# Fitting a nanobody to the strands and loops of RelE

How do you bind a surface where charged side chains stand right beside oily ones? Burying hydrocarbon releases water and generally helps, but burying a charge is costly unless it finds a partner. Our target, the bacterial addiction module toxin RelE, poses this problem with a patch of strands and loops that mixes arginines and acids with valines and leucines.

Here is the target: MALKLDLERRARDFLDGLPAKQFRQVAVRLFDLLRDPDAPDTSALKNSPYRRADVGEYRIVYRVAVDVLIVPLVGRIYGG

And here is the starting nanobody: EVQLVESGGGVVQPGGSLRLSCAASGFTFSDYWMYWYRQAAGIERELIASISGGGSANYVDSVKGRFTISRDNSENTMYLQMNSLRAEDTGLYYCARDDVVQGPDIEFSAYWGQGTLVTVSS

A model of the two together, with the target as the first chain:
């Protein structure tokens, strides 16, 4: 079943601030998650409906709600 | 502070209708996905419906066609219209907003109301 993508405002804002190469890197990862949100290289976050996927130095936090992949957060792994 | 208050629950006969409300305060309501969950006795809370900030609605199969989620961002209120109620819909209904925050680790928080009880009985 095809998932729809919903990037919440702060995730969109973070992506809009990336250089073009890094933006494309994260976008490709998002596309892969739409096809397989439970791929082996993703992790469930404890006690939550959210999952995590890493791509380069970036982390995508997301959940699936019925037929939508909802992304509230994209951030740098080392920017902590 | 984030507050969610559910109301509108009650006792109805099978086939009846109820409209639940969720009054929200303490955050920019229109920025967030909102959720309805329900919990029957002895069972984990289950997601039943969700709605984006812009009003796009999604439903689990067991309520599709019978329940309608909606929101009024100007009133900071989400609704659940429940029609054709069945005994299996009996439970405590919660509205929810969740949040994830970046730090050294990802921190997850769930914000719930106290719930509103729906009883469907003959």
């Amino acid at each position: 079943m095809a998932l729809k993508l919903d990037l919440e405002r702060r995730a969109r804002d973070f992506l809009d601030g990336l250089p073009a190469k890094q933006f494309r890197q994260v976008a490709v990862r998002l596309f892969d998650l739409l096809r397989d949100p439970d791929a082996p290289d993703t992790s469930a976050l404890k006690n939550s409906p959210y999952r995590r996927a890493d791509v380069g130095e970036y982390r995508i936090v997301y959940r699936v709600a019925v037929d939508v992949l909802i992304v509230p957060l994209v951030g740098r792994i080392y920017g902590g | 502070e984030v507050q969610l208050v559910e109301s509108g629950g009650g006792v109805v006969q099978p086939g009846g209708s109820l409209r639940l409300s969720c009054a929200a305060s303490g955050f920019t309501f229109s920025d967030y996905w909102m959720y309805w969950y329900r919990q029957a006795a002895g069972i984990e809370r289950e997601l039943i419906a969700s709605i984006s900030g812009g009003g796009s609605a999604n439903y689990v199969d067991s309520v599709k066609g019978r329940f309608t989620i909606s929101r009024d961002n100007s009133e900071n209120t989400m609704y659940l219209q429940m029609n054709s109620l069945r005994a299996e819909d009996t439970g405590l209904y919660y509205c929810a907003r969740d949040d994830v925050v970046q730090g050294p680790d990802i921190e997850f928080s769930a914000y719930w109301g106290q719930g509103t009880l729906v009883t469907v009985s003959s």

Every structure and outcome you will meet comes from a computed prediction of the interface, and none is measured. Numbering runs sequentially along each chain, rather than by an antibody scheme.

At the start, the binder's CDR1 loop lies against the target's D6, R63 and I70, CDR2 meets V66, and CDR3 spreads across R10, Y50, V61 and L73. Each step modifies the best design so far and is judged against it.

## W33M/F108M

We begin with W33M in CDR1 and F108M in CDR3, a pair the calculation strongly disfavors. The binder's W33 hydrogen-bonds to the target's D6 and covers E8, V68 and I70, while F108 rests along the target loop from N47 to Y50. With methionines, no reliable complex emerges. Flexible chains may be poor replacements for flat rings, but we cannot apportion the blame.

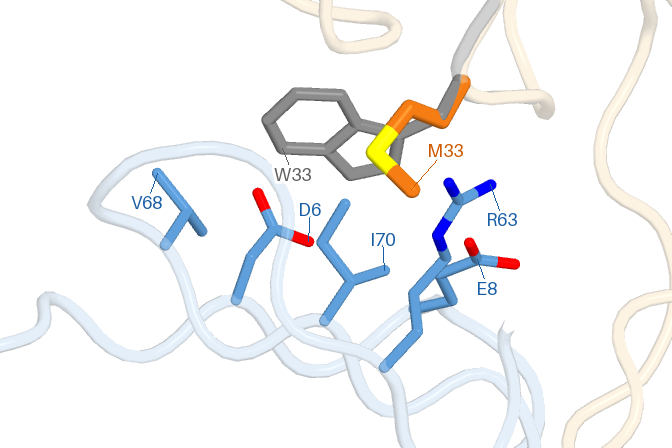
W33M is overlaid on the earlier pose near target D6, E8 and I70, with the old side chain gray, the new one orange and target residues blue. The close-ups each come from a single predicted structure, whose polar contacts are dashed; only those that persist from model to model count as bonds in the text.

## D98N/F108V

D98N/F108V, both in CDR3, is also heavily disfavored. The binder's D98 forms a salt bridge with the target's R63 and a hydrogen bond with Y50. Asparagine removes that charge, valine removes the ring at 108, and either loss could explain why the binding mode becomes uncertain.

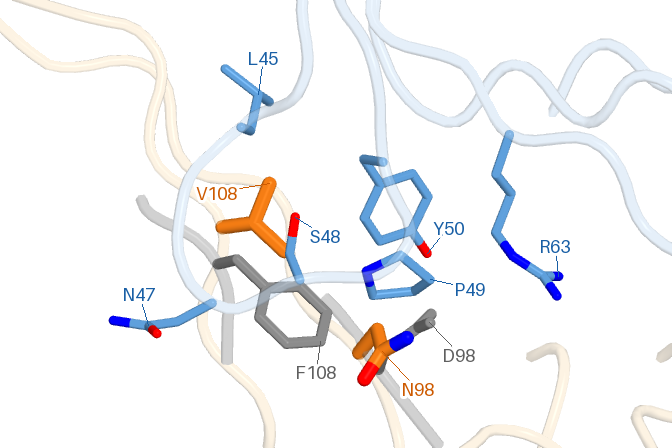
F108V and D98N appear with the target's N47 to Y50 loop and R63.

## D98N/Q102F

Pair D98N with Q102F, also in CDR3, and the calculation again disfavors the result by a wide margin. The binder's Q102 ordinarily leans on the target's L73, but this variant cannot be placed with confidence. Suspicion falls on D98N, shared with the previous step, although neither step isolates it.

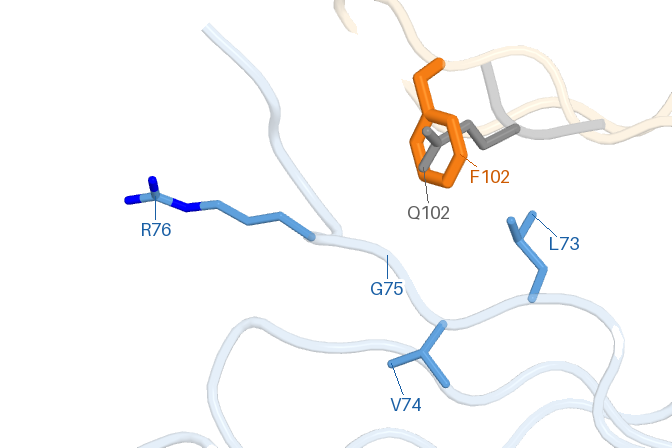
Q102F is shown beside target residues L73 to R76.

## D31Q

The calculation is essentially indifferent to D31Q in CDR1. The aspartate only grazes the target's E8 and R9, and glutamine makes no lasting contact, so there seems little to lose. We keep D31.

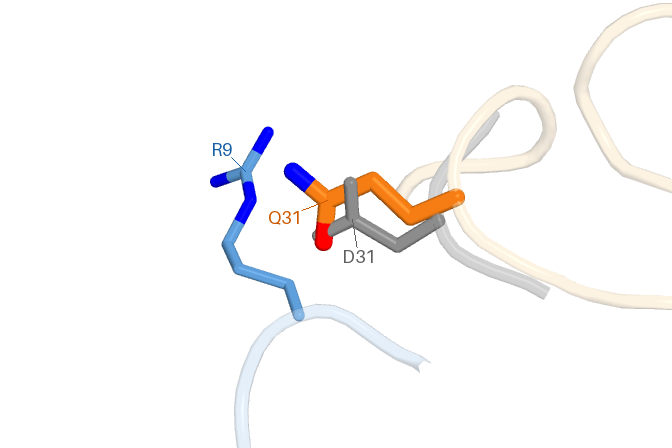
D31Q is drawn with the target's R9.

## F108R

On its own, F108R is strongly disfavored. A ring lying against the target's N47, S48, P49 and Y50 becomes a flexible, positively charged chain, and no dependable pose remains. Proline and tyrosine make good partners for aromatic rings, which may be what this loop needs.

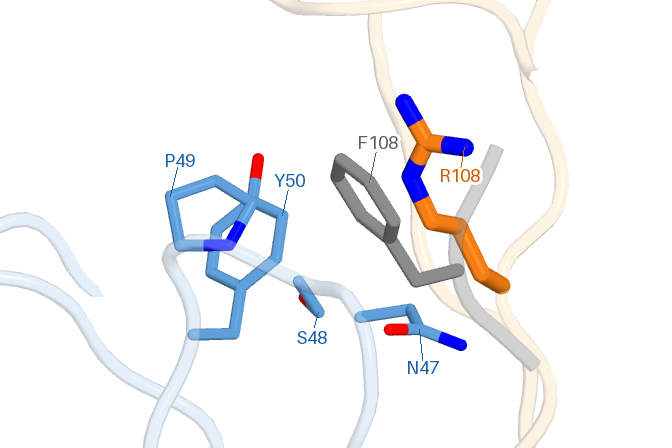
F108R sits beside target residues N47 to Y50.

## P104Y

The calculation disfavors P104Y in CDR3. Proline has no consistent contact here, and tyrosine merely brushes the target's Y78. The contacts don't explain the decline, though proline may help shape the loop.

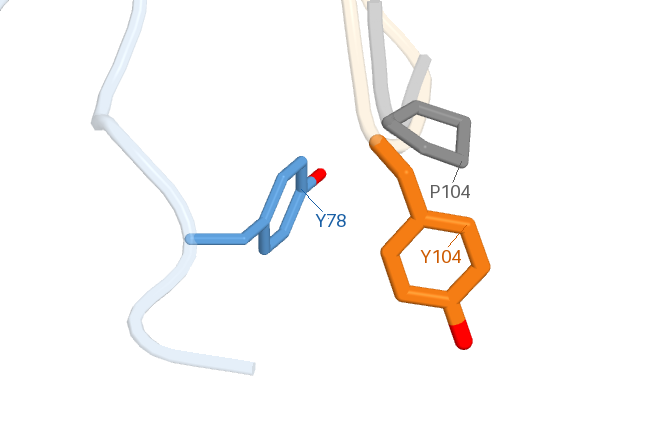
P104Y is shown with the target's Y78.

## D98L

D98L, a single substitution, is sharply disfavored. Leucine branches much as aspartate does, but it can neither pair with the target's R63 nor hydrogen-bond to Y50, and the nanobody finds no convincing position. Shape alone appears insufficient.

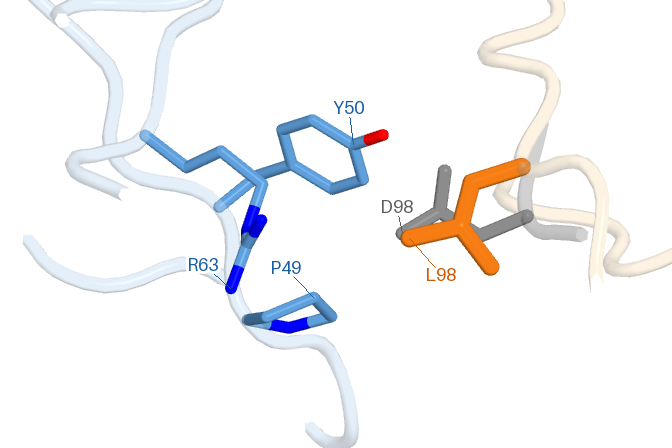
D98L appears among the target's P49, Y50 and R63.

## D98M

D98M is likewise strongly disfavored by the calculation. Methionine is more flexible than leucine, yet the pose is again unresolved. The likely common problem is that the target's R63 and Y50 lose their carboxylate partner.

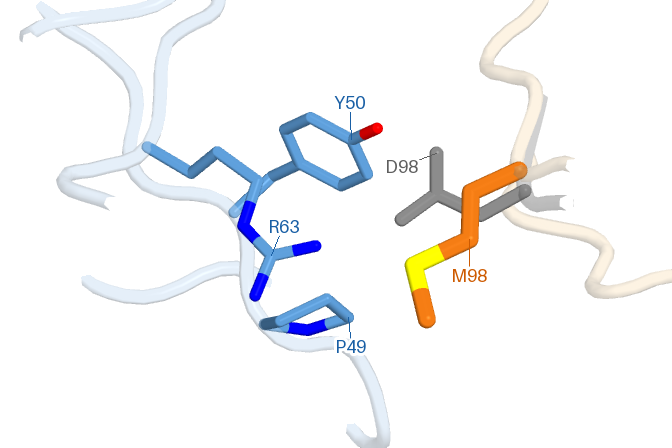
D98M is drawn with target P49, Y50 and R63.

## D31L

Back in CDR1, D31L is disfavored. Like glutamine, leucine gives up the faint contact with the target's E8 and R9. This time, however, the binder's W33 also loses its hydrogen bond to D6 and its packing against E8, and framework Y37 loses its hydrogen bond to the target's R63. Since glutamine is tolerated, we might infer that a nonpolar residue here unsettles the nearby interface.

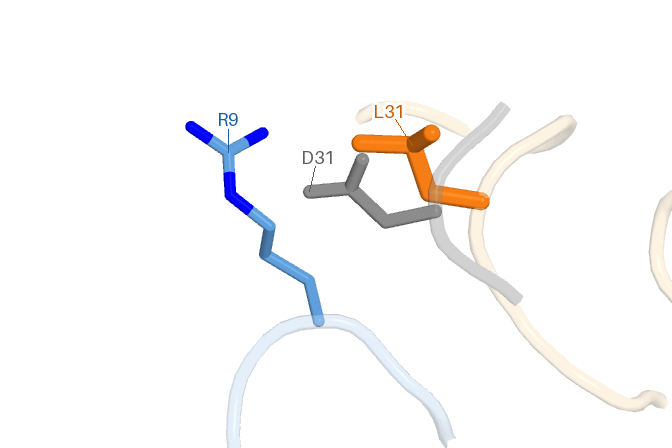
D31L is shown near the target's R9.

## W33Y

W33Y is favored by the calculation and gives us a new best design so far. Tyrosine retains the hydrogen bond to the target's D6 and the packing on I70, while letting go of E8 and V68. Elsewhere, the binder's framework L47 now reaches the target's A65, and its N58 reaches V68. Perhaps a smaller ring that still donates a hydrogen bond lets the neighbors settle closer.

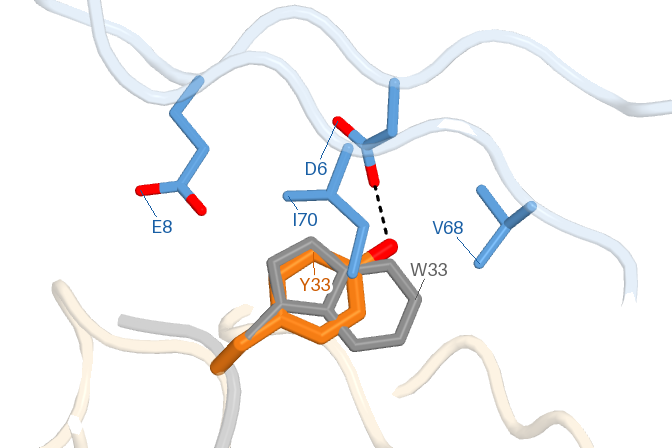
W33Y appears with target D6, E8, V68 and I70.

## Y35D

With Y33 carried forward, the calculation strongly disfavors Y35D in CDR1. The binder's Y35 lies against the target's R63 and I70, and with aspartate no trustworthy pose is found. An acid near arginine sounds attractive, but this short side chain probably cannot fill the space the ring leaves.

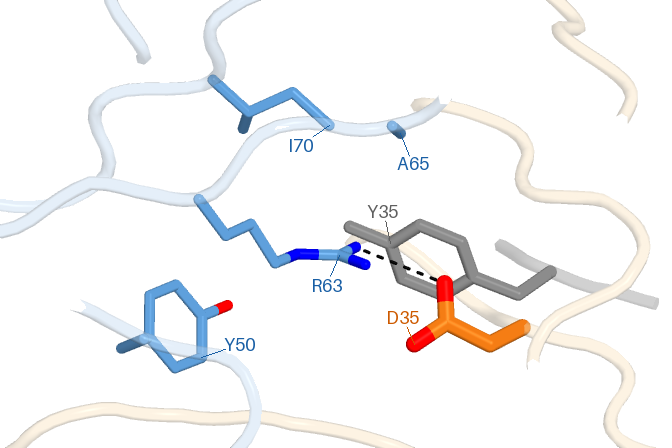
Y35D is drawn among target Y50, R63, A65 and I70.

## S52N/Y59L/V100E

S52N/Y59L/V100E, spanning CDR2 and CDR3, is heavily disfavored. The binder's S52 and Y59 only skim the target's D6 and V66, respectively. Its V100, though, nestles among the target's Y50, V61, P72 and L73, with a backbone hydrogen bond to R10. A charge in that oily spot could explain the loss of a clear pose, but the substitutions are not separated.

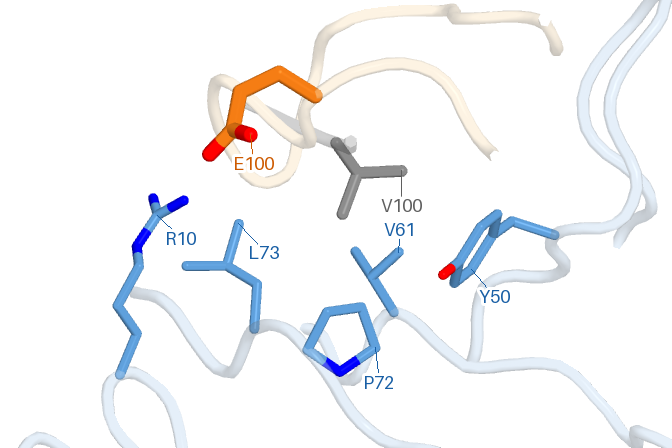
V100E is shown with target R10, Y50, V61, P72 and L73.

## N58K/V100F/F108V

The calculation also strongly disfavors N58K/V100F/F108V, leaving no reliable complex to inspect. In CDR2, N58 hydrogen-bonds to the target's K4, which a lysine might repel. Phenylalanine may crowd the space that V100 fills, and valine at 108 offers less surface to the target's S48, P49 and Y50. Any of these could be responsible.

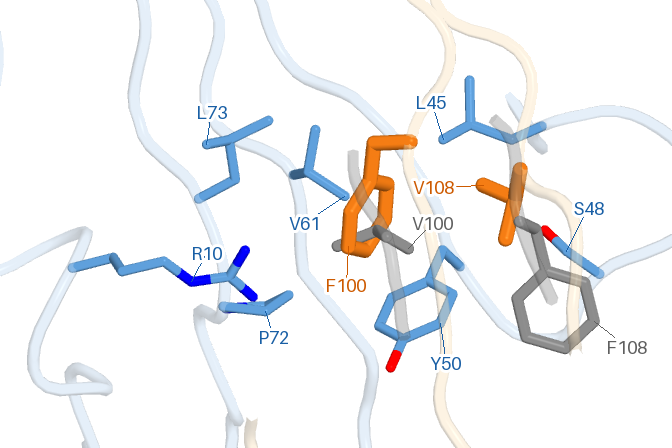
V100F and F108V appear with target residues including S48, Y50, V61 and L73.

## Y59I/Q102F/F108Y

Y59I/Q102F/F108Y is favored, and all three substitutions go forward. The binder's Q102 touches the target's L73 and hydrogen-bonds to the backbone of R76. Phenylalanine trades that bond for broader packing across V61, L73, V74 and G75. Positions 59 and 108 keep their contacts, while the binder's I106 loses touch with the target's R59. The wider nonpolar coverage at 102 is a plausible cause, though this step cannot establish it.

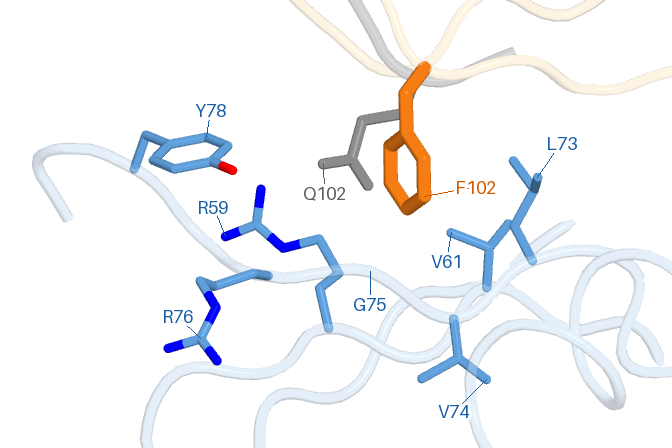
Q102F is drawn with target residues including V61 and L73 to R76.

## I59Y/D98F/Y108F

I59Y/D98F/Y108F, which includes two reversions, is disfavored by the calculation. Position 59 still grazes the target's V66, and F108 still follows its loop, now including N47. F98 rests on the target's P49 and Y50 but forfeits the salt bridge to R63 and the hydrogen bond to Y50. The binder's Y35 also loses its hydrogen bond to R63, although I106 regains the target's R59. A pose survives, but packing apparently does not repay the lost polar contacts.

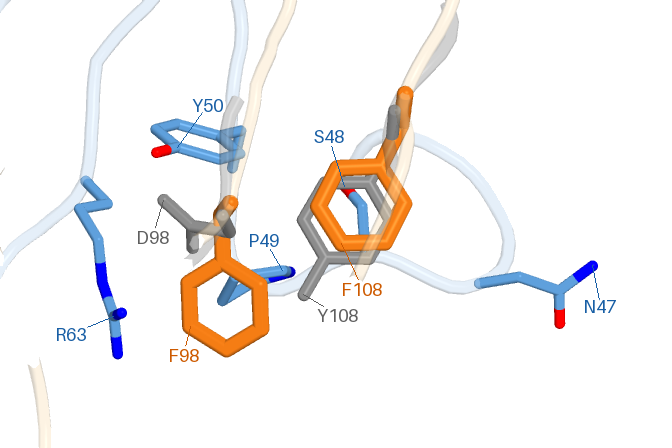
Y108F and D98F are shown with target N47 to Y50 and R63.

## S52K/N58H/D98L

S52K/N58H/D98L is disfavored by a large margin. It alters binder residues that brush the target's D6, hydrogen-bond to K4 and pair with R63, respectively, and no clear binding mode remains. D98L is damaging alone in the starting design, so we learn little about the two CDR2 substitutions.

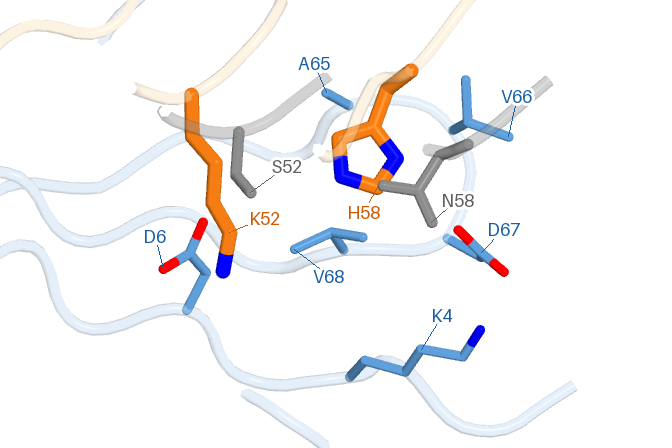
N58H and S52K appear near target K4, D6 and A65 to V68.

## F102R

The calculation disfavors F102R. Arginine keeps contact with the target's G75 and restores the hydrogen bond to the R76 backbone, but abandons V61, L73 and V74. The binder's I106 also parts from the target's R52. This isolated change suggests that covering the nonpolar patch is worth more than that hydrogen bond.

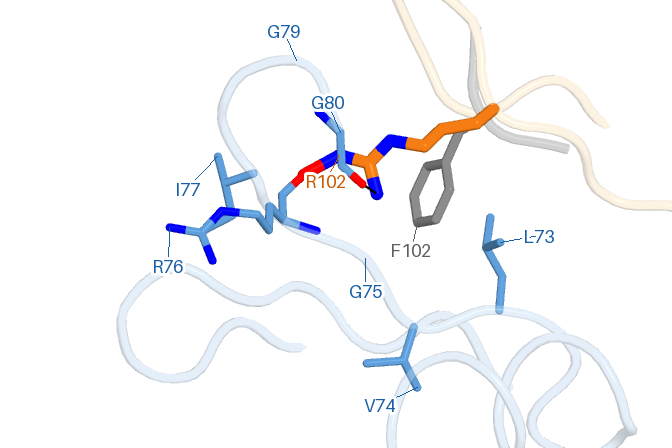
F102R is drawn with target residues including L73 to I77.

## N58S/A110G

N58S/A110G is favored by the calculation, and we keep both. Serine at 58 stays against the target's V66 but hydrogen-bonds to D67, where asparagine bonds to K4. Position 110, in CDR3, makes no stable contact before or after. The gain might come from pairing a hydroxyl with an acidic residue, from glycine's backbone freedom, or from both.

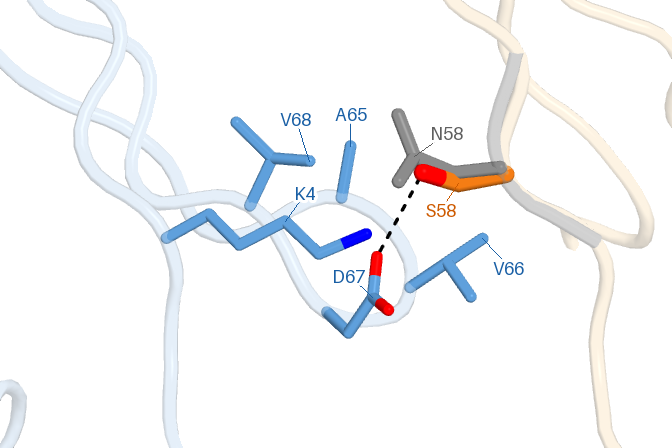
N58S is shown with target K4 and A65 to V68.

## W33Y/N58S/Y59I/Q102F/F108Y/A110G

These substitutions together make the best design overall. The calculation favors it strongly over the start and predicts its interface with confidence.

Here is its sequence: EVQLVESGGGVVQPGGSLRLSCAASGFTFSDYYMYWYRQAAGIERELIASISGGGSASIVDSVKGRFTISRDNSENTMYLQMNSLRAEDTGLYYCARDDVVFGPDIEYSGYWGQGTLVTVSS

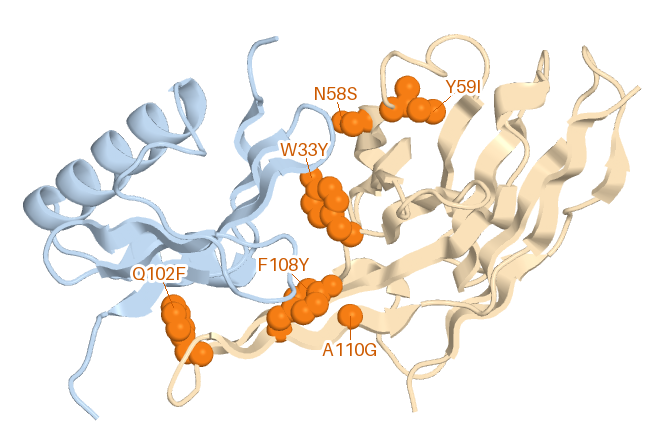
The whole complex shows the target in pale blue and the binder in pale orange, with side chains that differ from the start as orange spheres.

So what does RelE want from a binder? The predictions favor a polar center, with the binder's D98 facing the target's R63 and Y50, and its Y35 and Y37 also bonding to R63. The binder's D99 pairs with the target's R10, though it is never varied.

Around that center, they favor tyrosine at 33 for the target's D6 and I70, phenylalanine at 102 over the V61 and L73 patch, and an aromatic ring at 108 along P49 and Y50. More tentatively, they favor a compact nonpolar residue at 100 and a small hydrogen-bonding one at 58.

For predicted binding, avoid removing the acid at 98, replacing the rings at 35, 102 or 108 with the charged residues seen here, or assuming that positions with little contact, such as 31 and 104, are free to change.